Side-chain swaps in a nanobody against a bacterial RiboL-PSP-HEPN domain

The target was a RiboL-PSP-HEPN domain-containing protein from bacteria: MNNQDLIDEIDKWNAVFSSALTIDSSLYELAFFKIFIKFEKFLSDSFENYAIGNSSIHGYCPPRRLTFDDLEHLNKVIKKENRSFVNHFEVIKNISDCFFTNNPFDIIKTDPNYSNIINQMKVIRDYIAHESTAAKQKYIVNILNNRLFIEPHQHLLSIKRGTSLSYYTYYINSIKDISNFIINTPVSA

The starting nanobody (VHH), numbered sequentially along its chain: QVQLQESGGGLVQAGGSLRLSCAASGSISGIYAMGWYRQAPGKEREFVAGISIGGITYYADSVKGRFTISRDNAKNTVYLQMNSLKPEDTAVYYCAVGRLGGLSGSSPVKYPVKYWGQGTQVTVSS

Computed backbone of the complex, before any changes:
């Protein structure tokens, strides 16, 4: 289990943005959306692999509180009977400590900066994908703080206060930080 | 191995500013954050500021709003801009490299600092 498919998607878009003389700003929405989908898949794959006792590409095998023989048994525990899918963000946020003695997802669960960043990205993704009144309102409240409306591509290109980074770069770098934290063994002194 | 070279310490009057730099020799793994700890005489070494490779910043409450951490990934260098310095900021400042729990200050026992610098003295006179 590794993050290479996610890193490859990020690198593809970085090459697109660095090689063009003029970029349609709406491409940042597409890039963000595609990268976030790969990130969601990475979280799903990493949780499932670790919960059944598989290792990362770096040999990291998180010690488990609960053991599962295969994905079928795991999915019966974490998937509600009346659902067709597993919400791995909810599983990681709410119950991942029950699965691991040294939680590989601590960066998502216990670090308020990365937890907030994930929530922001989910709100943005939902608005890009659905454009419903509810998704737009969550975007206005949670991302724009009830300020003047700007489109997601305008927000993504805005510079985050106190940094030299656009929000796009900030979110993408946060995704890389999270994925690398998850696949690597905690370093002892 | 990674070696850390600190610079920019010194003596400054209260209210003044200093900028610390720390250059890392060798390749830093993509999992390592960089930052600063400090140790005043007779006190324990404490977290000051950290920055992830992705640019996410962390500050101790005592320095928020006064100190700014930044990073140049091409040079493997971290900077600490210290403004509005107070006598209680007097300490040896140590460059630190390690995982985020140690360099965010949230879990330094679980994620201990991997590499330490030699330290640079910062003295703030009243």
């Amino acid at each position: 289990m590794n993050n290479q498919d996610l890193i490859d998607e990020i690198d593809k878009w970085n090459a697109v943005f660095s090689s063009a003389l003029t970029i349609d700003s709406s491409l940042y929405e597409l890039a963000f959306f595609k990268i976030f989908i790969k990130f969601e898949k990475f979280l799903s794959d990493s949780f499932e692999n670790y919960a059944i006792g598989n290792s990362s590409i770096h040999g990291y095998c998180p010690p488990r509180r609960l053991t599962f023989d295969d994905l079928e048994h795991l999915n019966k525990v974490i998937k509600k009977e009346n659902r067709s899918f597993v919400n791995h963000f909810e599983v990681i946020k709410n119950i991942s400590d029950c699965f691991f003695t040294n939680n590989p997802f601590d960066i998502i669960k216990t670090d308020p900066n990365y937890s907030n960043i994930i929530n922001q990205m989910k709100v943005i993704r939902d608005y890009i994908a659905h454009e419903s009144t509810a998704a737009k309102q969550k975007y206005i409240v949670n991302i724009l703080n009830n300020r003047l409306f700007i489109e997601p591509h305008q927000h993504l290109l805005s510079i985050k206060r106190g940094t030299s980074l656009s929000y796009y770069t900030y979110y993408i770098n946060s995704i890389k930080d999270i994925s690398n934290f998850i696949i690597n063994t905690p370093v002892s002194a | 191995q990674v070696q850390l070279q600190e610079s920019g310490g010194g003596l400054v009057q209260a209210g003044g500013s200093l900028r610390l730099s720390c250059a890392a020799s060798g390749s830093i793994s993509g999992i390592y954050a960089m930052g600063w700890y400090r140790q005043a005489p007779g006190k324990e070494r404490e977290f000051v500021a950290g920055i992830s490779i992705g640019g996410i910043t962390y500050y101790a409450d005592s320095v928020k709003g006064r100190f700014t951490i930044s990073r140049d990934n091409a040079k493997n260098t971290v900077y600490l801009q210290m403004n509005s310095l107070k006598p209680e900021d007097t300490a040896v400042y140590y460059c630190a490299v390690g995982r985020l729990g140690g360099l965010s200050g949230s879990s330094p026992v679980k994620y201990p600092v991997k590499y330490w610098g030699q330290g640079t003295q910062v003295t703030v006179s009243s």

Nothing here was measured at the bench; all structures and effects on binding are computational predictions.

1. The first mutant was G55→A, in the binder's CDR2, where the glycine only grazed L165 in a target loop. This variant was predicted to bind more strongly, and it became the running best. The alanine made no more of L165 than the glycine had, but the binder's L100, in CDR3, gained contact with the target's F181. The local contacts do not explain the gain, although a methyl group may have steadied CDR2 by restricting its backbone.

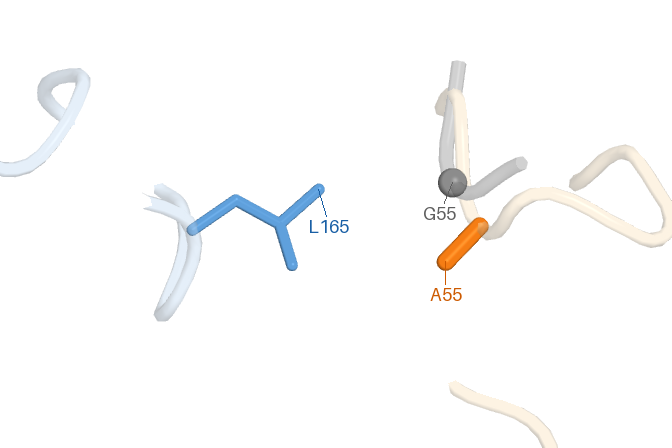
G55→A beside the target's L165, with the old side chain in gray, the new one in orange and target residues in blue. These views use one predicted model apiece and draw its polar contacts as dashes; the text counts only contacts that most of the models share.

2. K110→Y changed a CDR3 lysine that lay against the target's helical D106 and formed a salt bridge with it. With the running best as the baseline, the swap sharply lowered predicted affinity, and it was dropped. The mutant could not be placed reliably on the target. Tyrosine can donate a hydrogen bond, but it lacks the charge and flexibility of lysine, which were probably what suited this aspartate.

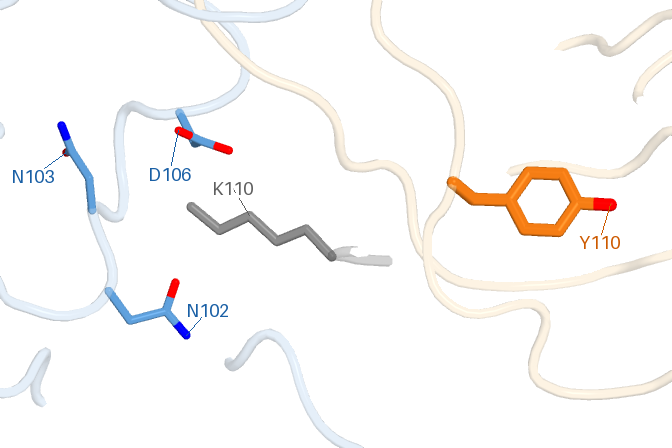
K110→Y laid onto the earlier design's pose, with the target's N102, N103 and D106.

3. G54→N + I56→A altered CDR2 on both sides of the new alanine. The backbone of G54 hydrogen-bonded to the target's N173, and I56 rested against the target's Y170, both helical residues. The model suggested that the pair left affinity far lower than before, and neither swap was kept. No dependable binding mode emerged. Shortening the isoleucine plausibly removed useful hydrophobic contact, but this mutant could not separate that from any effect of the asparagine.

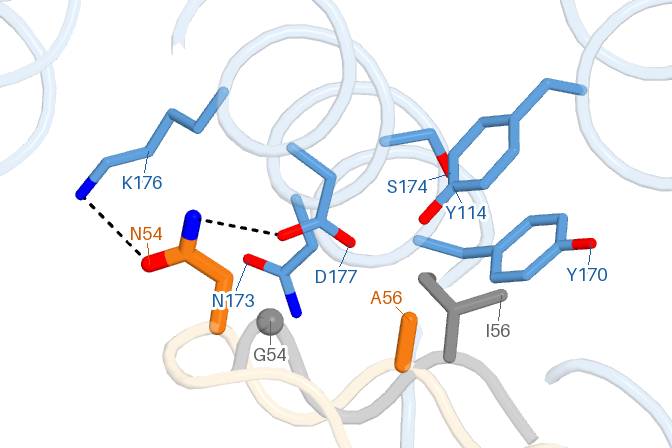
G54→N + I56→A, with the target's Y114, Y170, N173, S174, K176 and D177.

4. S104→Q + K114→V involved two polar CDR3 residues. S104 hydrogen-bonded to the target's D111, while the binder's K114 lay along the target's S188 and hydrogen-bonded to it. This variant was predicted to lose much of its affinity and was set aside. Its position on the target was uncertain. Valine has no side-chain donor for S188, and glutamine carries its polar group farther out than serine does, so either swap, or both, could have been responsible.

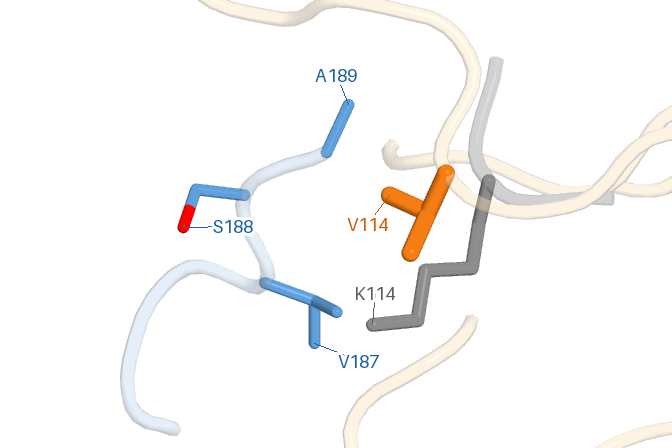
The K114→V swap, with the target's V187, S188 and A189.

5. S52→H replaced a small CDR2 residue that hydrogen-bonded to D177 on a target helix. Assessed against the target, the mutant showed a large loss in computed affinity, so the serine stayed. There was no trustworthy complex to inspect. Histidine can hydrogen-bond to aspartate too, but its ring probably could not do so from the space that a serine hydroxyl had occupied.

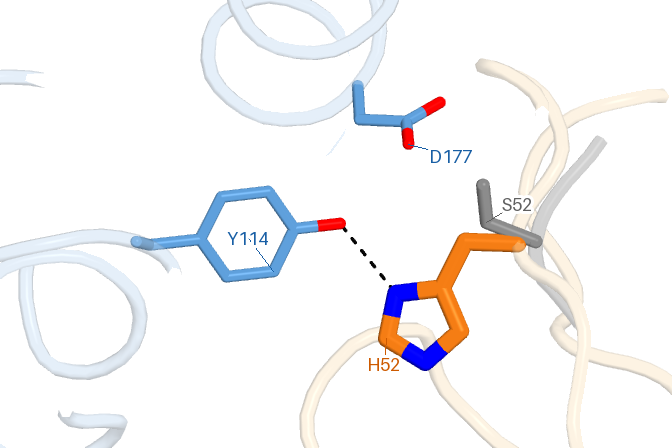
S52→H, with the target's Y114 and D177.

6. S104→K changed, on its own, the CDR3 serine that hydrogen-bonded to D111 in a target loop. Here predicted binding got worse, and the running best was unchanged. The lysine did form a salt bridge with D111, but the binder shifted on the target. Its R99 lost a hydrogen bond to the backbone of the target's F181, and its L100 lost contact with that same residue. Accommodating the longer side chain seems to have cost more elsewhere than the charge pair returned.

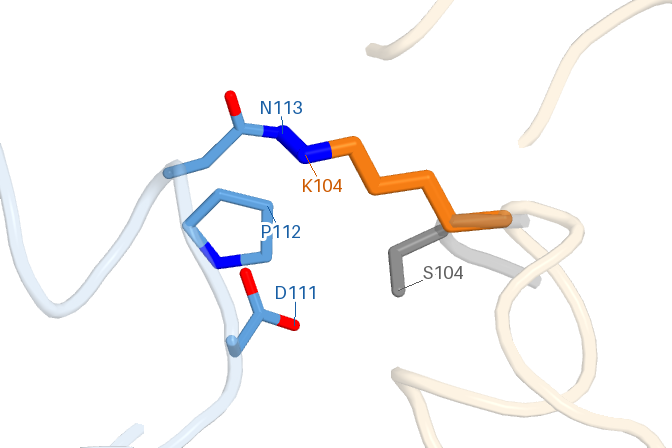
S104→K, with the target's D111, P112 and N113.

7. L100→I exchanged one aliphatic isomer for another in CDR3, where the leucine sat against the target's helical I107, Y114 and F181. The variant was expected to bind more strongly, and it became the running best, now carrying A55 and I100. Of those three partners the isoleucine retained only Y114, and the rest of the interface readjusted. The binder's I31 reached the target's N180, and its I56 reached Y114. The binder's Y58 moved from Y114 to the target's D111, to which S104 no longer hydrogen-bonded. Since position 100 itself lost contacts, any benefit may have come from the branched side chain letting the surrounding loops settle differently.

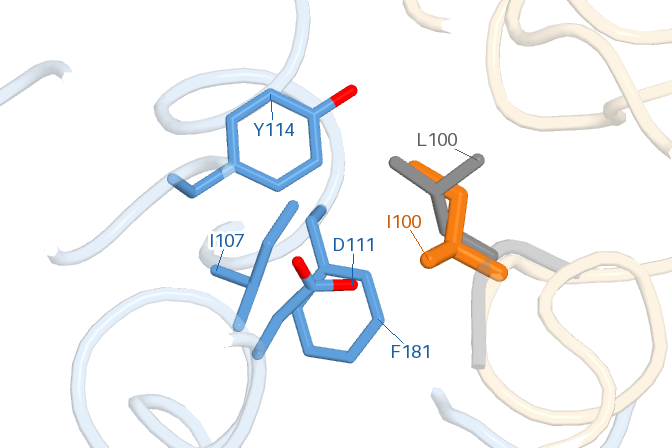
L100→I, with the target's I107, D111, Y114 and F181.

8. R99→G + Y111→G removed two large CDR3 side chains, both of which leaned on the target's F181. R99 also hydrogen-bonded to the target backbone at F181 and T185, while the binder's Y111 hydrogen-bonded to the target's D106 and touched P186. Relative to the running best, the pair lowered predicted affinity drastically and was discarded. The model found no convincing way to seat this binder. Two glycines would uncover F181, give up the hydrogen bonds and loosen the loop, though the share due to each swap is unknown.

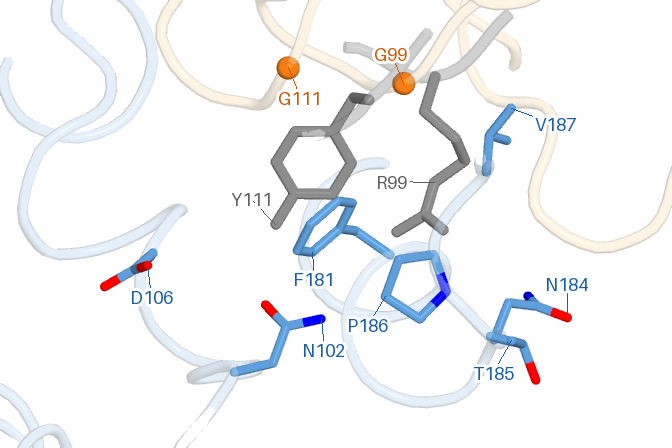
R99→G + Y111→G, with the target's N102, D106, F181, N184, T185, P186 and V187.

9. S52→K returned to the CDR2 serine, which in the running best hydrogen-bonded to both Y114 and D177 of the target. The model suggested that the swap left affinity much lower than before, and it was not kept. The arrangement of the complex was unresolved. A lysine near an aspartate looks attractive on paper, but a serine that reaches both partners must already be close to them, probably too close for a long side chain to fit.

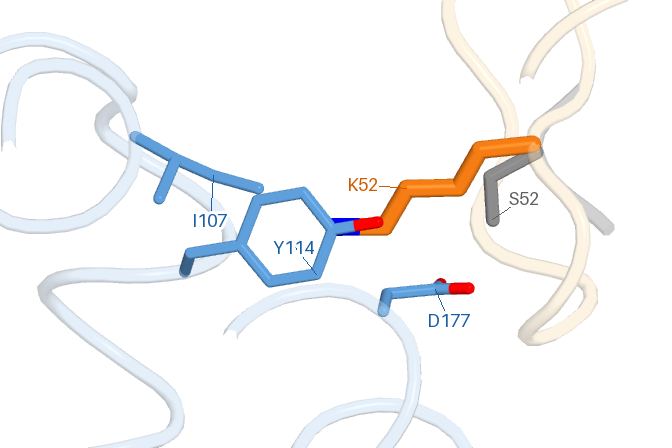
S52→K laid onto the earlier design's pose, with the target's I107, Y114 and D177.

10. I56→G took away a CDR2 side chain that by now nestled against the target's N113, Y114 and Y170. This variant was expected to lose a great deal of affinity, and the isoleucine was retained. Again the binder had no well-defined position. The likely cause was the loss of hydrophobic bulk against the two tyrosines, perhaps compounded by a more flexible backbone. That would also fit the earlier double mutant containing I56→A, without showing whether its asparagine did any harm.

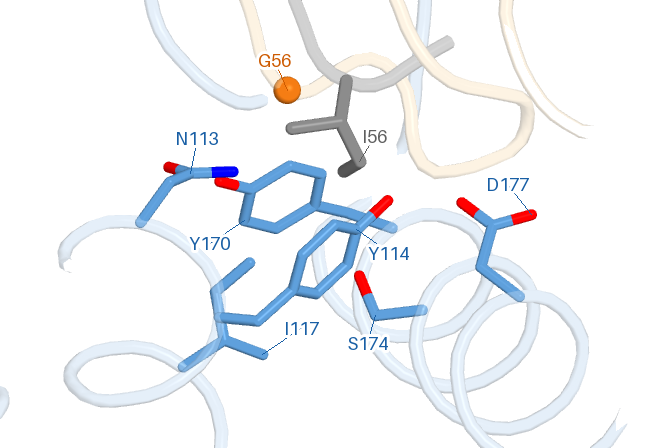
I56→G, with the target's N113, Y114, I117, Y170, S174 and D177.

11. T57→I + Y58→W changed two neighbors in CDR2. T57 only brushed the target's N113, whereas Y58 lay against the target's D111 and N113 and hydrogen-bonded to D111. The computed result against the target was a loss in affinity, and both swaps were left behind. I57 remained marginal, and W58 contacted N113 and Y114 but lost the hydrogen bond. Elsewhere, the binder's I56 reached the target's S174 and its S104 regained the bond to D111, while its Y111 lost the bond to D106. A bulkier, less polar ring may have suited this polar patch poorly, but the tryptophan was not tested alone.

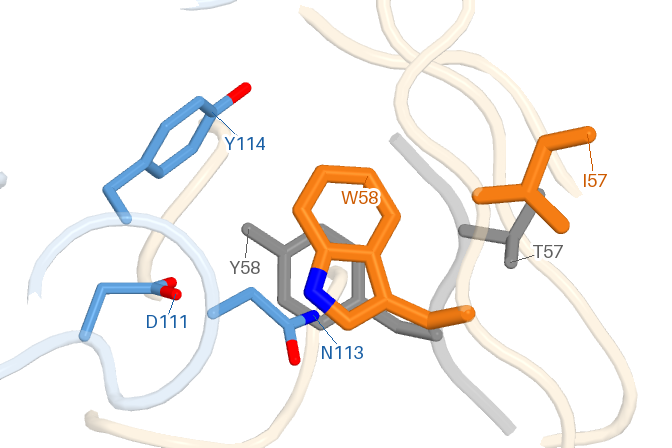
T57→I + Y58→W, with the target's D111, N113 and Y114.

12. I100→Y put an aromatic ring in place of the CDR3 isoleucine that contacted the target's Y114. Modelled binding got far worse, and I100 stayed. No credible complex was obtained. Leucine and isoleucine had both been accommodated here, so the hydrophobic site around the target's I107, Y114 and F181 probably had room for a medium aliphatic group but not for a longer, rigid ring with a polar tip.

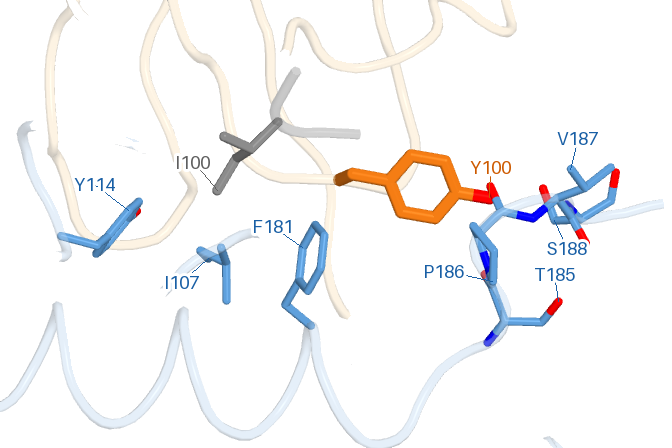
I100→Y laid onto the earlier design's pose, with the target's I107, Y114, F181, T185, P186, V187 and S188.

13. S52→V introduced a small, branched side chain at the CDR2 serine that hydrogen-bonded to the target's Y114 and D177. The variant was predicted to bind much less strongly and was not carried forward. Its placement was too uncertain to read contacts from. Valine is only modestly larger than serine, but it would leave the aspartate facing methyl groups. Taken with the histidine and lysine results, this suggested that the position needed both small size and a hydrogen-bonding group.

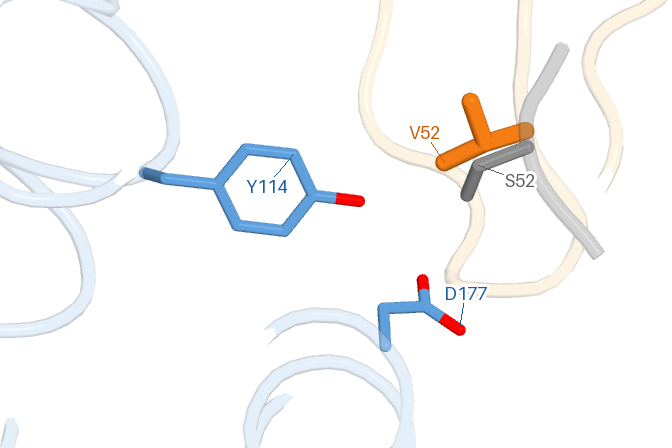
S52→V, with the target's Y114 and D177.

14. R99→Y + K114→F brought two aromatics into CDR3. R99 lay against the target's F181 and hydrogen-bonded to the backbone of F181 and T185, while the binder's K114 now only skimmed the target's S188. Compared with the running best, the pair greatly lowered predicted affinity and was dropped. The model could not settle on a bound orientation. A tyrosine is unlikely to reproduce the way arginine donates to several backbone carbonyls at once, which makes R99→Y the stronger suspect. The phenylalanine and the loss of two positive charges may also have contributed.

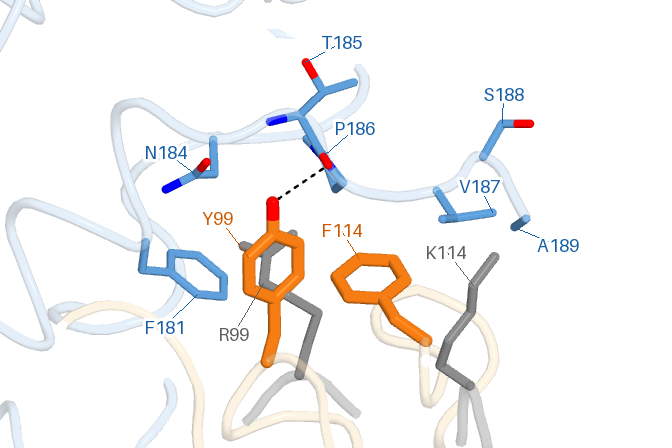
R99→Y + K114→F, with the target's F181, N184, T185, P186, V187, S188 and A189.

15. S104→V changed a CDR3 serine that, in the running best, made only glancing contact with the target's D111. The model suggested that this left affinity lower than before, so the serine remained. The valine just reached the target's Y114. The binder's I56 gained contact with the target's S174, and its I100 with I107 and D177, while its Y58 slipped off D111. These contacts do not clearly explain the loss. With lysine also disfavored, a small polar residue may simply have been the easiest fit near the aspartate.

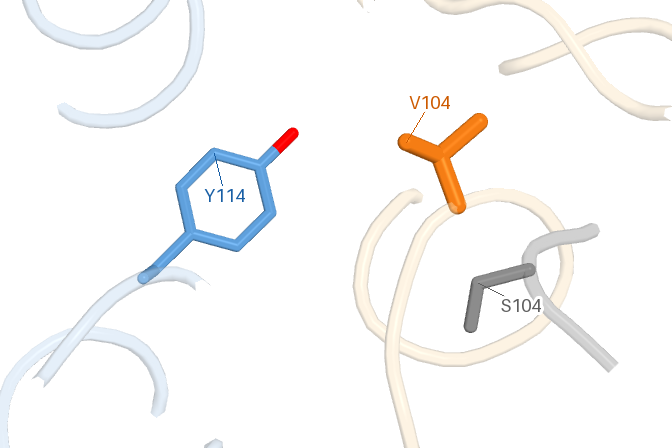
S104→V with the old binder laid onto the new pose, beside the target's Y114.

16. G54→H + Y58→H placed two histidines in CDR2. G54 hydrogen-bonded through its backbone to the target's N173 and D177, and Y58 lay against the target's D111 and N113, hydrogen-bonding to D111. This variant was predicted to gain a great deal of affinity and became the running best. H54 kept the backbone bond to N173, fitted against N173, K176 and D177, and hydrogen-bonded to D177. H58 left D111, instead lying against the target's N113 and Y114 and hydrogen-bonding to both. The binder's I56 added contacts with N173 and S174 and its I100 regained I107, although its I31 lost N180. Compact rings able both to fill space and to hydrogen-bond probably suited these polar helical surfaces, but neither histidine can be credited separately.

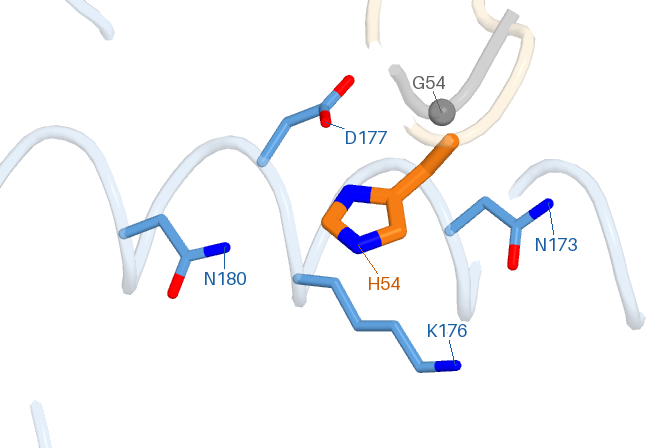
The G54→H swap, with the target's N173, K176, D177 and N180.

That mutant was the best overall. It carried G54→H + G55→A + Y58→H + L100→I, had a confidently modelled interface, and was predicted to bind far better than the starting nanobody.

Its sequence was: QVQLQESGGGLVQAGGSLRLSCAASGSISGIYAMGWYRQAPGKEREFVAGISIHAITHYADSVKGRFTISRDNAKNTVYLQMNSLKPEDTAVYYCAVGRIGGLSGSSPVKYPVKYWGQGTQVTVSS

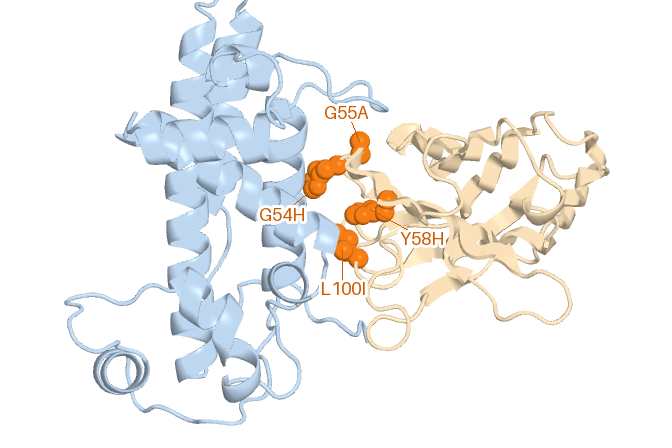
The whole final complex, with the target in pale blue, the binder in pale orange and the side chains that differ from the start as orange spheres.

The predictions favor a binder that covers the target's helical I107, Y114, Y170 and F181 with well-fitted hydrophobic groups and satisfies the polar residues around them. In CDR2, that means serine at 52 for the target's D177, alanine over glycine at 55, and a substantial aliphatic residue such as isoleucine at 56 against Y114 and Y170. Histidines at 54 and 58 are favored as a pair, the first facing the target's N173, K176 and D177, the second its N113 and Y114.

In CDR3, they favor isoleucine at 100 among the target's I107, Y114 and F181, a small polar residue at 104 near its D111, and a positive charge at 110 for its D106. The binder's R99 and Y111 look worth keeping around F181, with R99 bonding to the target backbone and Y111 to D106, as does its K114 near S188, though these three were only changed in double mutants. In the final model, the binder's I31, Y32 and S106 also met the target's N184, S188 and D111, respectively, but were never varied.

The predictions argue against bulky or nonpolar replacements at binder position 52, trimming 56, tyrosine at 100 or 110, and lysine or valine at 104. A nearby aspartate was not reason enough to add a lysine: even where the salt bridge formed, the binder shifted and was predicted to bind less well.